Engineer: The target is ribosomal RNA large subunit methyltransferase H from Alphaproteobacteria: MATKLIIRAGGTMRSGPEREMVDDYMQRASLLARQTGFISIEEQAVDMRSCKSRKDETERLFDGIPNTALCIALDERGKTLTSRQIAKTLAEARDDGQGELYLVIGAADGFDPSSIPSGVRRWALGPQTWPHKLVRVMIAEQTYRALSILAGTPYHRD

Here is the starting nanobody, numbered sequentially along the chain: ELQLVESGGGLVQAGGSLTVSCAASGFTISDFQTHWSRQAPGKERELVATITNKGYSYYADTVKGRFTISRDNAKNTLYLQMNSLKPEDTAMYYCARDNMDTPFGRYWGQGTQVTVSG

This is the structural model for those sequences.
């Protein structure tokens, strides 16, 4: 089975400590990818500068995601999962023969909820509100953590 | 008290080989995932190899087939054997250990310079 994992986010992040942290986790995740059944771990930044509303931003984020892809929106109204539950979800997508799995992060002001396509699962990083760049770091970290759980390496501690 | 000290860098001609080492103290190297990264002037740091606590090794595509990561648990030392070196491999080489206590990166050594001429 050969699954791509894509972290797709509204807005570009060019530099700064969050950029550095995301790059580091993405590099570590990419080296673990094949042991855990993933072809690649990728980041897509979607340019939002021409968007005029949250609705417009949300529509652009989901435009171009293949209908066959499994898609999960990182949305404060979503289900809160443990790190092991996140890892299990990635493993199930892989085992079901999913070609692409998208984790989608809204732009700085979040999603327009009515514009998220039906059938998109929603996950939350707990009940709190988080700054957008920190969400990108947390998702990259949770991706590396999930792959470490699947590989049985010591990054995750129970 | 935790320390990672790289050594073995130097000048080598293209097509040649070199091994760099990283002596670890303050922790047992086989209990953790450890890594080699490199940084060329004006470029971002690139992760080139990882070895897991169980001894499995993974490589960036840029070095796959040419570099080998290994360790000697008795000496508490990590190694990177670099073969078929190219001028593009010129960089400061750093060993690193995963840091599970903070998201702000890994524990890093100070680096050893590898320069490939020709």

Analyst: Every structure and binding effect we discuss is predicted by computation, not measured.

Engineer: What happens if the binder takes Met100 to Tyr and Arg106 to Tyr, both in CDR3?

Analyst: Predicted affinity falls. In the starting design, our template, Met100 rests against the target's Tyr155, while Arg106 forms a salt bridge with target Asp24 and lies against target Arg28. Tyrosine cannot supply that bridge, which may matter, but the candidate has no reliable pose in which to check.

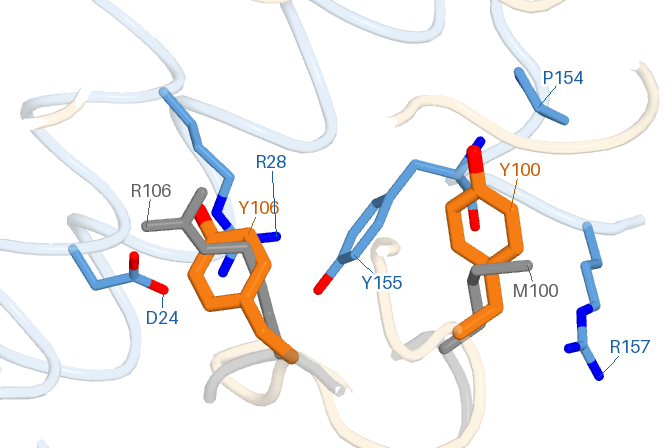
Met100 to Tyr and Arg106 to Tyr are overlaid on the template's pose, with old side chains gray, new ones orange, and target residues including Asp24, Arg28 and Tyr155 blue. In every panel, a dashed line is a polar contact in that particular model; the text goes by what most predictions agree on, which may be fewer bonds.

Engineer: How about Lys54 to Gln in CDR2, with Met100 to Leu?

Analyst: The predicted effect is negative. Lys54 only grazes the target's Gly152, so it has little contact to lose. Branched leucine might fit target Tyr155 less well than flexible methionine, though the binder's placement becomes uncertain.

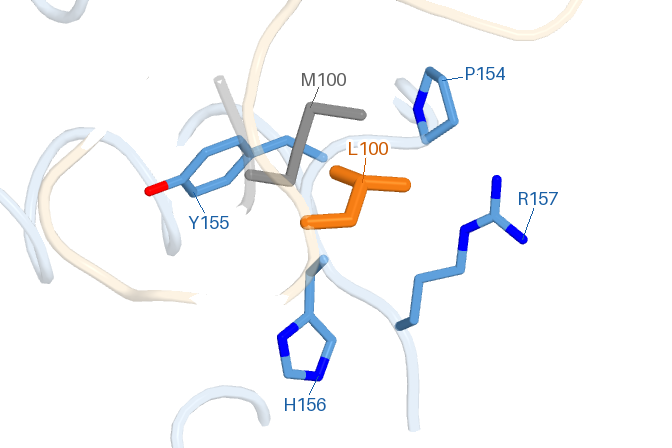
Met100 to Leu is shown near target Pro154, Tyr155 and Arg157.

Engineer: And His35 to Asp in CDR1, plus Asp98 to Trp and Asp101 to Gln in CDR3?

Analyst: The modelled interface deteriorates. In the template, His35 leans on the target's Arg28, Asp98 pairs with that same arginine, and Asp101 pairs with target Arg157. No dependable pose emerges, but removing both acids plausibly costs two salt bridges.

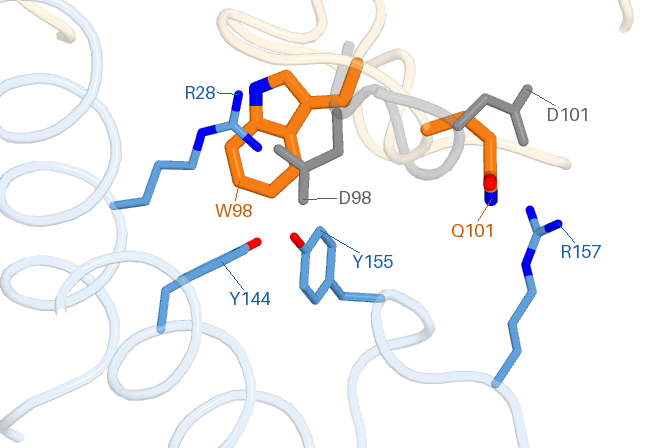
Asp98 to Trp and Asp101 to Gln appear with target Arg28, Tyr144, Tyr155 and Arg157.

Engineer: What does Tyr58 to Thr in CDR2 do alongside Arg106 to Lys?

Analyst: Predicted affinity falls. Tyr58 covers the target's Leu31 and Gln35 and hydrogen-bonds to the latter, a reach threonine probably lacks. Lysine keeps Arg106's charge but loses its flat guanidinium group. With the new contacts unresolved, either swap could be responsible.

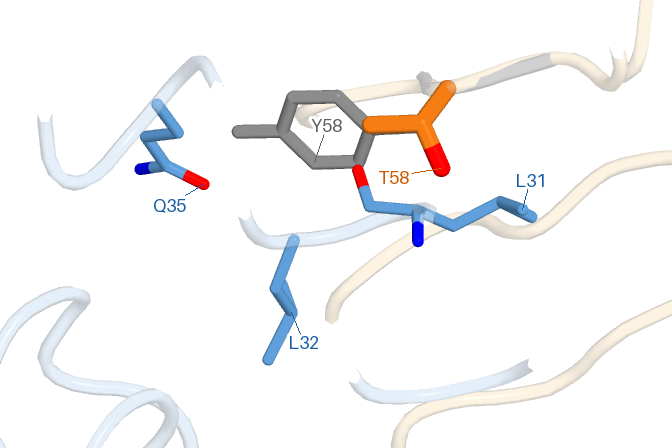
Tyr58 to Thr is overlaid on the template's pose beside target Leu31, Leu32 and Gln35.

Engineer: Suppose CDR3 takes Asp98 to Ile, Met100 to Phe and Pro103 to Leu.

Analyst: That has a negative predicted effect. Isoleucine can reproduce neither Asp98's salt bridge nor its hydrogen bond to the target's Tyr144. Pro103 sits against target Tyr25, bonding to it through the backbone, and leucine may loosen that stretch of loop. These are inferences, since the candidate cannot be placed confidently.

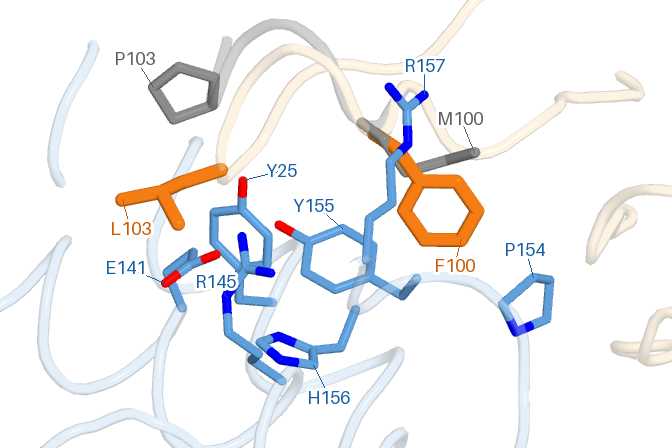
Pro103 to Leu and Met100 to Phe are superimposed on the template's pose near target Tyr25 and Tyr155.

Engineer: What of Thr50 to Tyr and Lys54 to Glu in CDR2, with Asp98 to Glu?

Analyst: Here the modelled interface deteriorates, leaving no clear pose. Thr50 only brushes the target's Leu31, and Lys54 is similarly peripheral. Glutamate preserves Asp98's charge, but its extra carbon could misalign the acid with target Arg28 and Tyr144. Crowding by the new tyrosine is also possible.

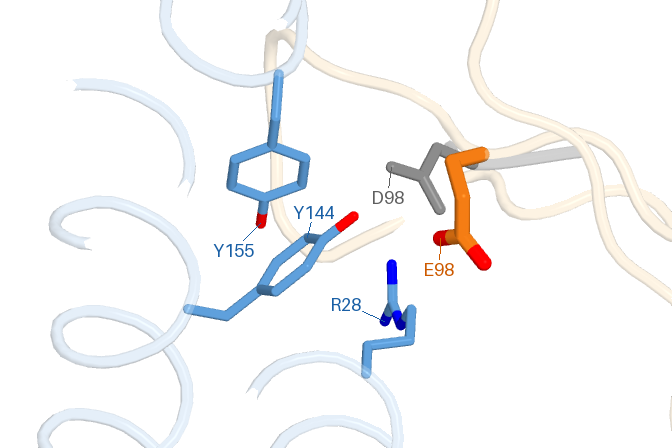
Asp98 to Glu is laid onto the template's pose among target Arg28, Tyr144 and Tyr155.

Engineer: How about Tyr56 to Ser in CDR2, with Met100 to Pro?

Analyst: The modelled interface improves, and this candidate becomes the template. Ser56 gives up tyrosine's faint contact with the target's Gln35, while Pro100 keeps the packing against target Tyr155. The backbones of binder Phe104 and Gly105 gain hydrogen bonds to target Arg28. Proline restricts the backbone and may hold CDR3 in a useful shape, although its contribution cannot be separated from serine's.

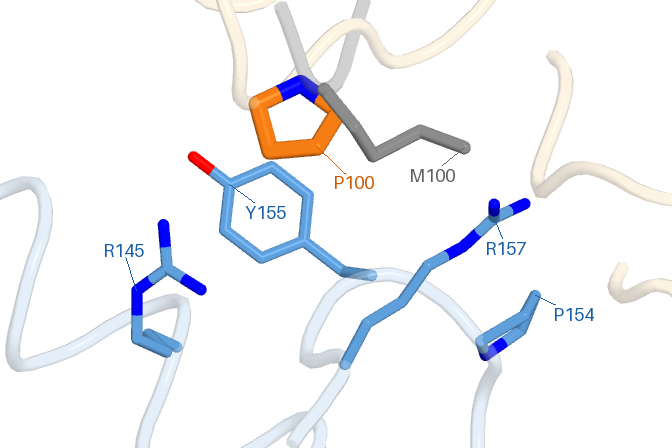
Met100 to Pro is shown with target Arg145, Pro154, Tyr155 and Arg157.

Engineer: From there, what about Thr102 to Trp, Gly105 to Glu and Arg106 to His, all in CDR3?

Analyst: Predicted affinity falls sharply. Thr102 hardly meets the target's Tyr25, but Gly105 bonds to target Arg28 and Arg106 bridges to target Asp24. Replacing glycine may disturb the backbone, and mostly neutral histidine is a poor partner for an acid. The new arrangement is too uncertain to confirm either idea.

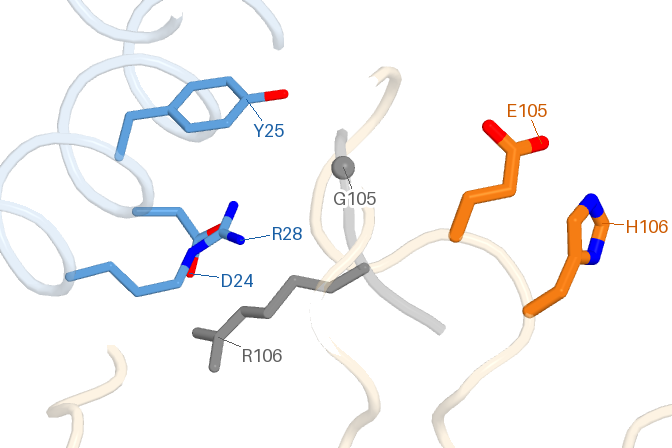
Arg106 to His and Gly105 to Glu are overlaid on the template's pose by target Asp24, Tyr25 and Arg28.

Engineer: And His35 to Phe, with Tyr58 to Gly and Tyr59 to Arg in CDR2?

Analyst: The predicted effect is negative. Phe35 still lies against the target's Arg28, but Gly58 barely reaches target Leu31 and loses target Gln35. Arg59 lacks Tyr59's backbone hydrogen bond to target Arg34, and binder Pro103 loses its bond to target Tyr25. New packing by binder Thr50 and Lys54, against target Leu31 and Gly152 respectively, apparently fails to compensate.

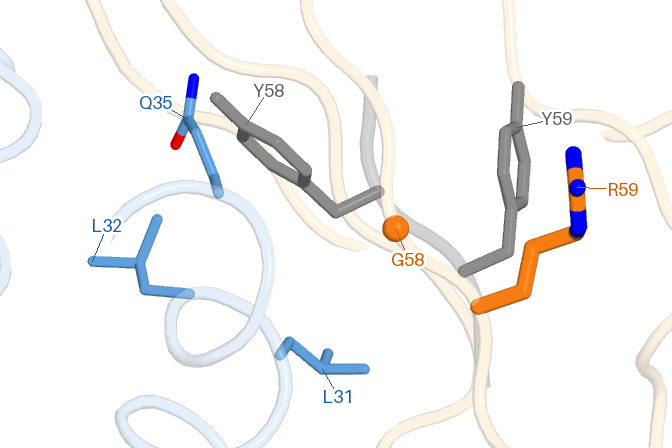
Tyr58 to Gly and Tyr59 to Arg appear beside target Leu31, Leu32 and Gln35.

Engineer: What comes of Tyr58 to Arg with Asp98 to Trp?

Analyst: The modelled interface deteriorates badly, and no trustworthy pose remains. Judging from the template, this would put a charge by the target's hydrophobic Leu31 and a bulky ring where an acid engages target Arg28 and Tyr144.

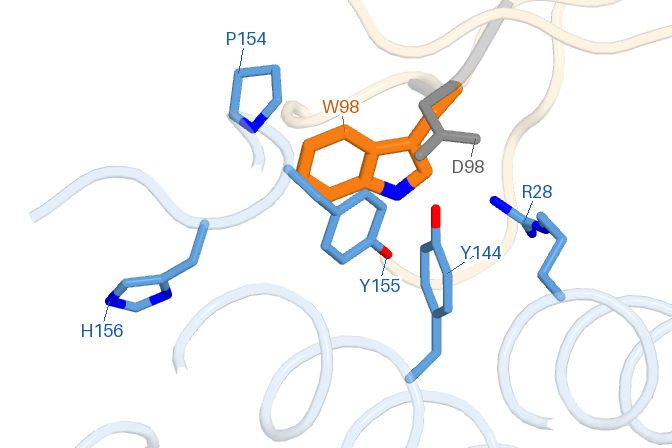
Asp98 to Trp is superimposed on the template's pose near target Arg28, Tyr144 and Tyr155.

Engineer: Suppose we take Pro103 to Trp and Gly105 to Trp.

Analyst: The predicted effect is strongly negative. Both original residues use their backbones to hydrogen-bond, Pro103 to the target's Tyr25 and Gly105 to its Arg28. Proline and glycine often shape tight turns, so two large rings may distort the loop, though their positions are unresolved.

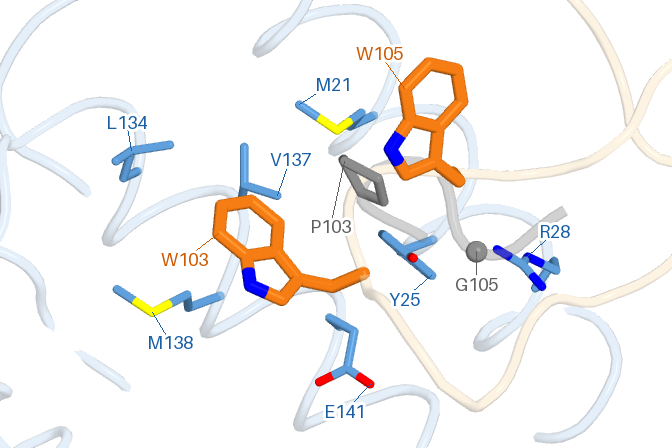
Pro103 to Trp and Gly105 to Trp are shown with target residues including Met21, Tyr25 and Arg28.

Engineer: What about Asn53 to Leu and Tyr58 to Phe in CDR2?

Analyst: Predicted affinity falls steeply. Asn53 nestles against the target's Pro154, and Tyr58 against its Leu31 and Gln35. Both swaps remove polar groups but should still allow packing. The old contacts do not explain so large a loss, and there are no reliable new ones.

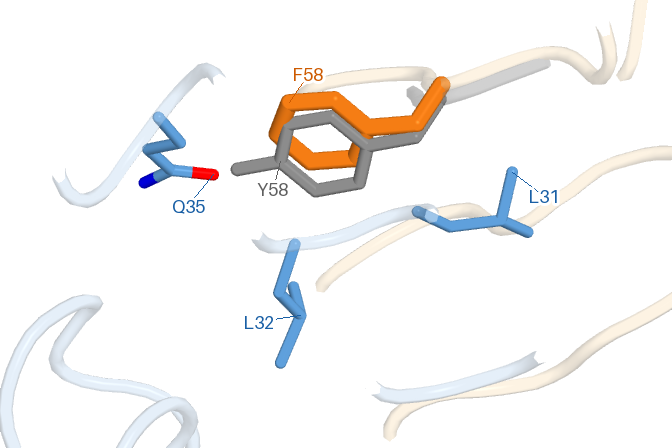
Tyr58 to Phe is drawn beside target Leu31, Leu32 and Gln35.

Engineer: And Gln33 to Asn in CDR1, with Asn53 to Trp?

Analyst: The modelled interface deteriorates severely. Gln33 hydrogen-bonds to the target's Tyr144 and Thr153, which shorter asparagine may not reach. Tryptophan could also crowd target Pro154. Without a settled pose, both remain conjecture.

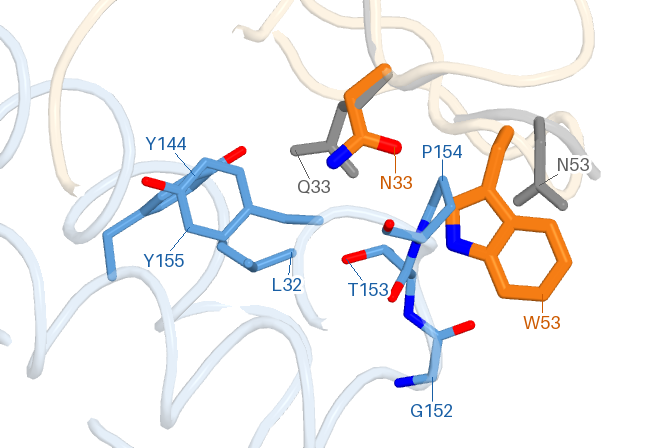
Gln33 to Asn and Asn53 to Trp are laid onto the template's pose near target Tyr144, Thr153 and Pro154.

Engineer: How do Thr34 to Met in CDR1, Lys54 to Asp, and Asn99 to Asp in CDR3 fare?

Analyst: Predicted affinity rises, so all three join the template. Position 34 has no steady target contact before or after. The two aspartates lose their predecessors' light touches on target Gly152 and Tyr155, and binder Pro103 loses its bond to target Tyr25. The contacts do not explain the gain, though added negative charge might suit a site bearing several arginines.

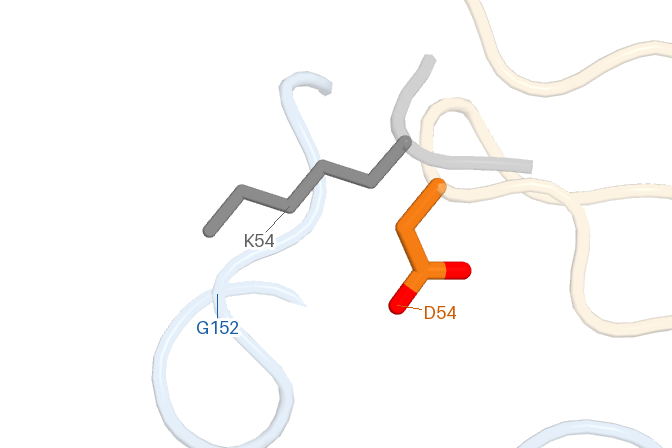
Lys54 to Asp is shown with target Gly152.

Engineer: What happens with Gln33 to Met, plus Thr52 to Ser in CDR2?

Analyst: The predicted effect is positive, and both swaps are kept. Where Gln33 hydrogen-bonds to the target's Tyr144, Met33 packs among its Arg28, Leu31, Leu32 and Tyr144, a patch that plausibly suits a flexible nonpolar chain. Ser52 leaves target Thr153 and skims target Leu31 and Gln35. The pose shifts, bringing binder Asp31 and Phe32 against target Pro154, while the framework's Arg45 and Leu47 lose backbone bonds to target Gln27. Either swap could drive the gain.

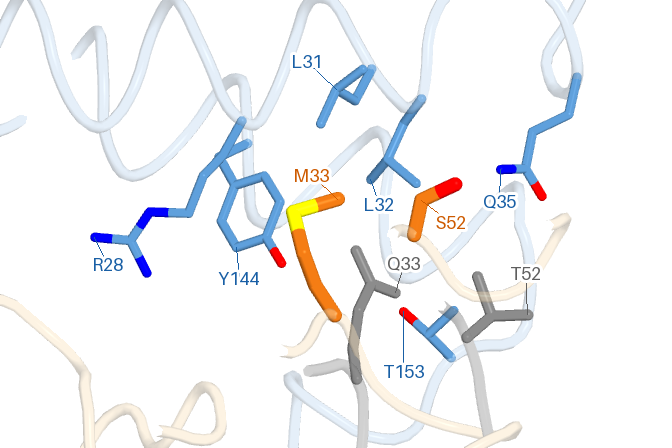
Gln33 to Met and Thr52 to Ser appear among target Arg28, Leu31, Leu32, Gln35, Tyr144 and Thr153.

Engineer: Which design comes out best overall?

Analyst: That last candidate, carrying Gln33 to Met, Thr34 to Met, Thr52 to Ser, Lys54 to Asp, Tyr56 to Ser, Asn99 to Asp and Met100 to Pro. Its modelled interface improves greatly on the start, though confidence in that interface is moderate. Its sequence is: ELQLVESGGGLVQAGGSLTVSCAASGFTISDFMMHWSRQAPGKERELVATISNDGSSYYADTVKGRFTISRDNAKNTLYLQMNSLKPEDTAMYYCARDDPDTPFGRYWGQGTQVTVSG

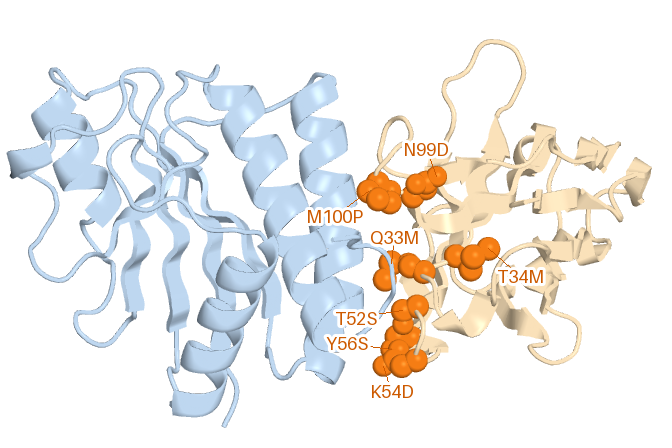
The final complex shows the target in pale blue and the binder in pale orange, with side chains changed from the start as orange spheres.

Engineer: So what does this target want from a binder?

Analyst: The predictions favor an acidic CDR3, with Asp98 engaging target Arg28 and Tyr144, and Asp99 and Asp101 pairing with target Arg157 in the final pose. That loop also sets Pro100 against target Tyr155, offers the Phe104 and Gly105 backbones to target Arg28, and keeps a positive Arg106 for target Asp24. Around the target's Leu31, they favor nonpolar packing from binder Met33 and the ring of Tyr58.

They disfavor candidates that replace binder Asp98, Tyr58, Asn53 or Arg106, or add bulk at Pro103 and Gly105. Those swaps always come in combinations, so the warning against any single one is an inference.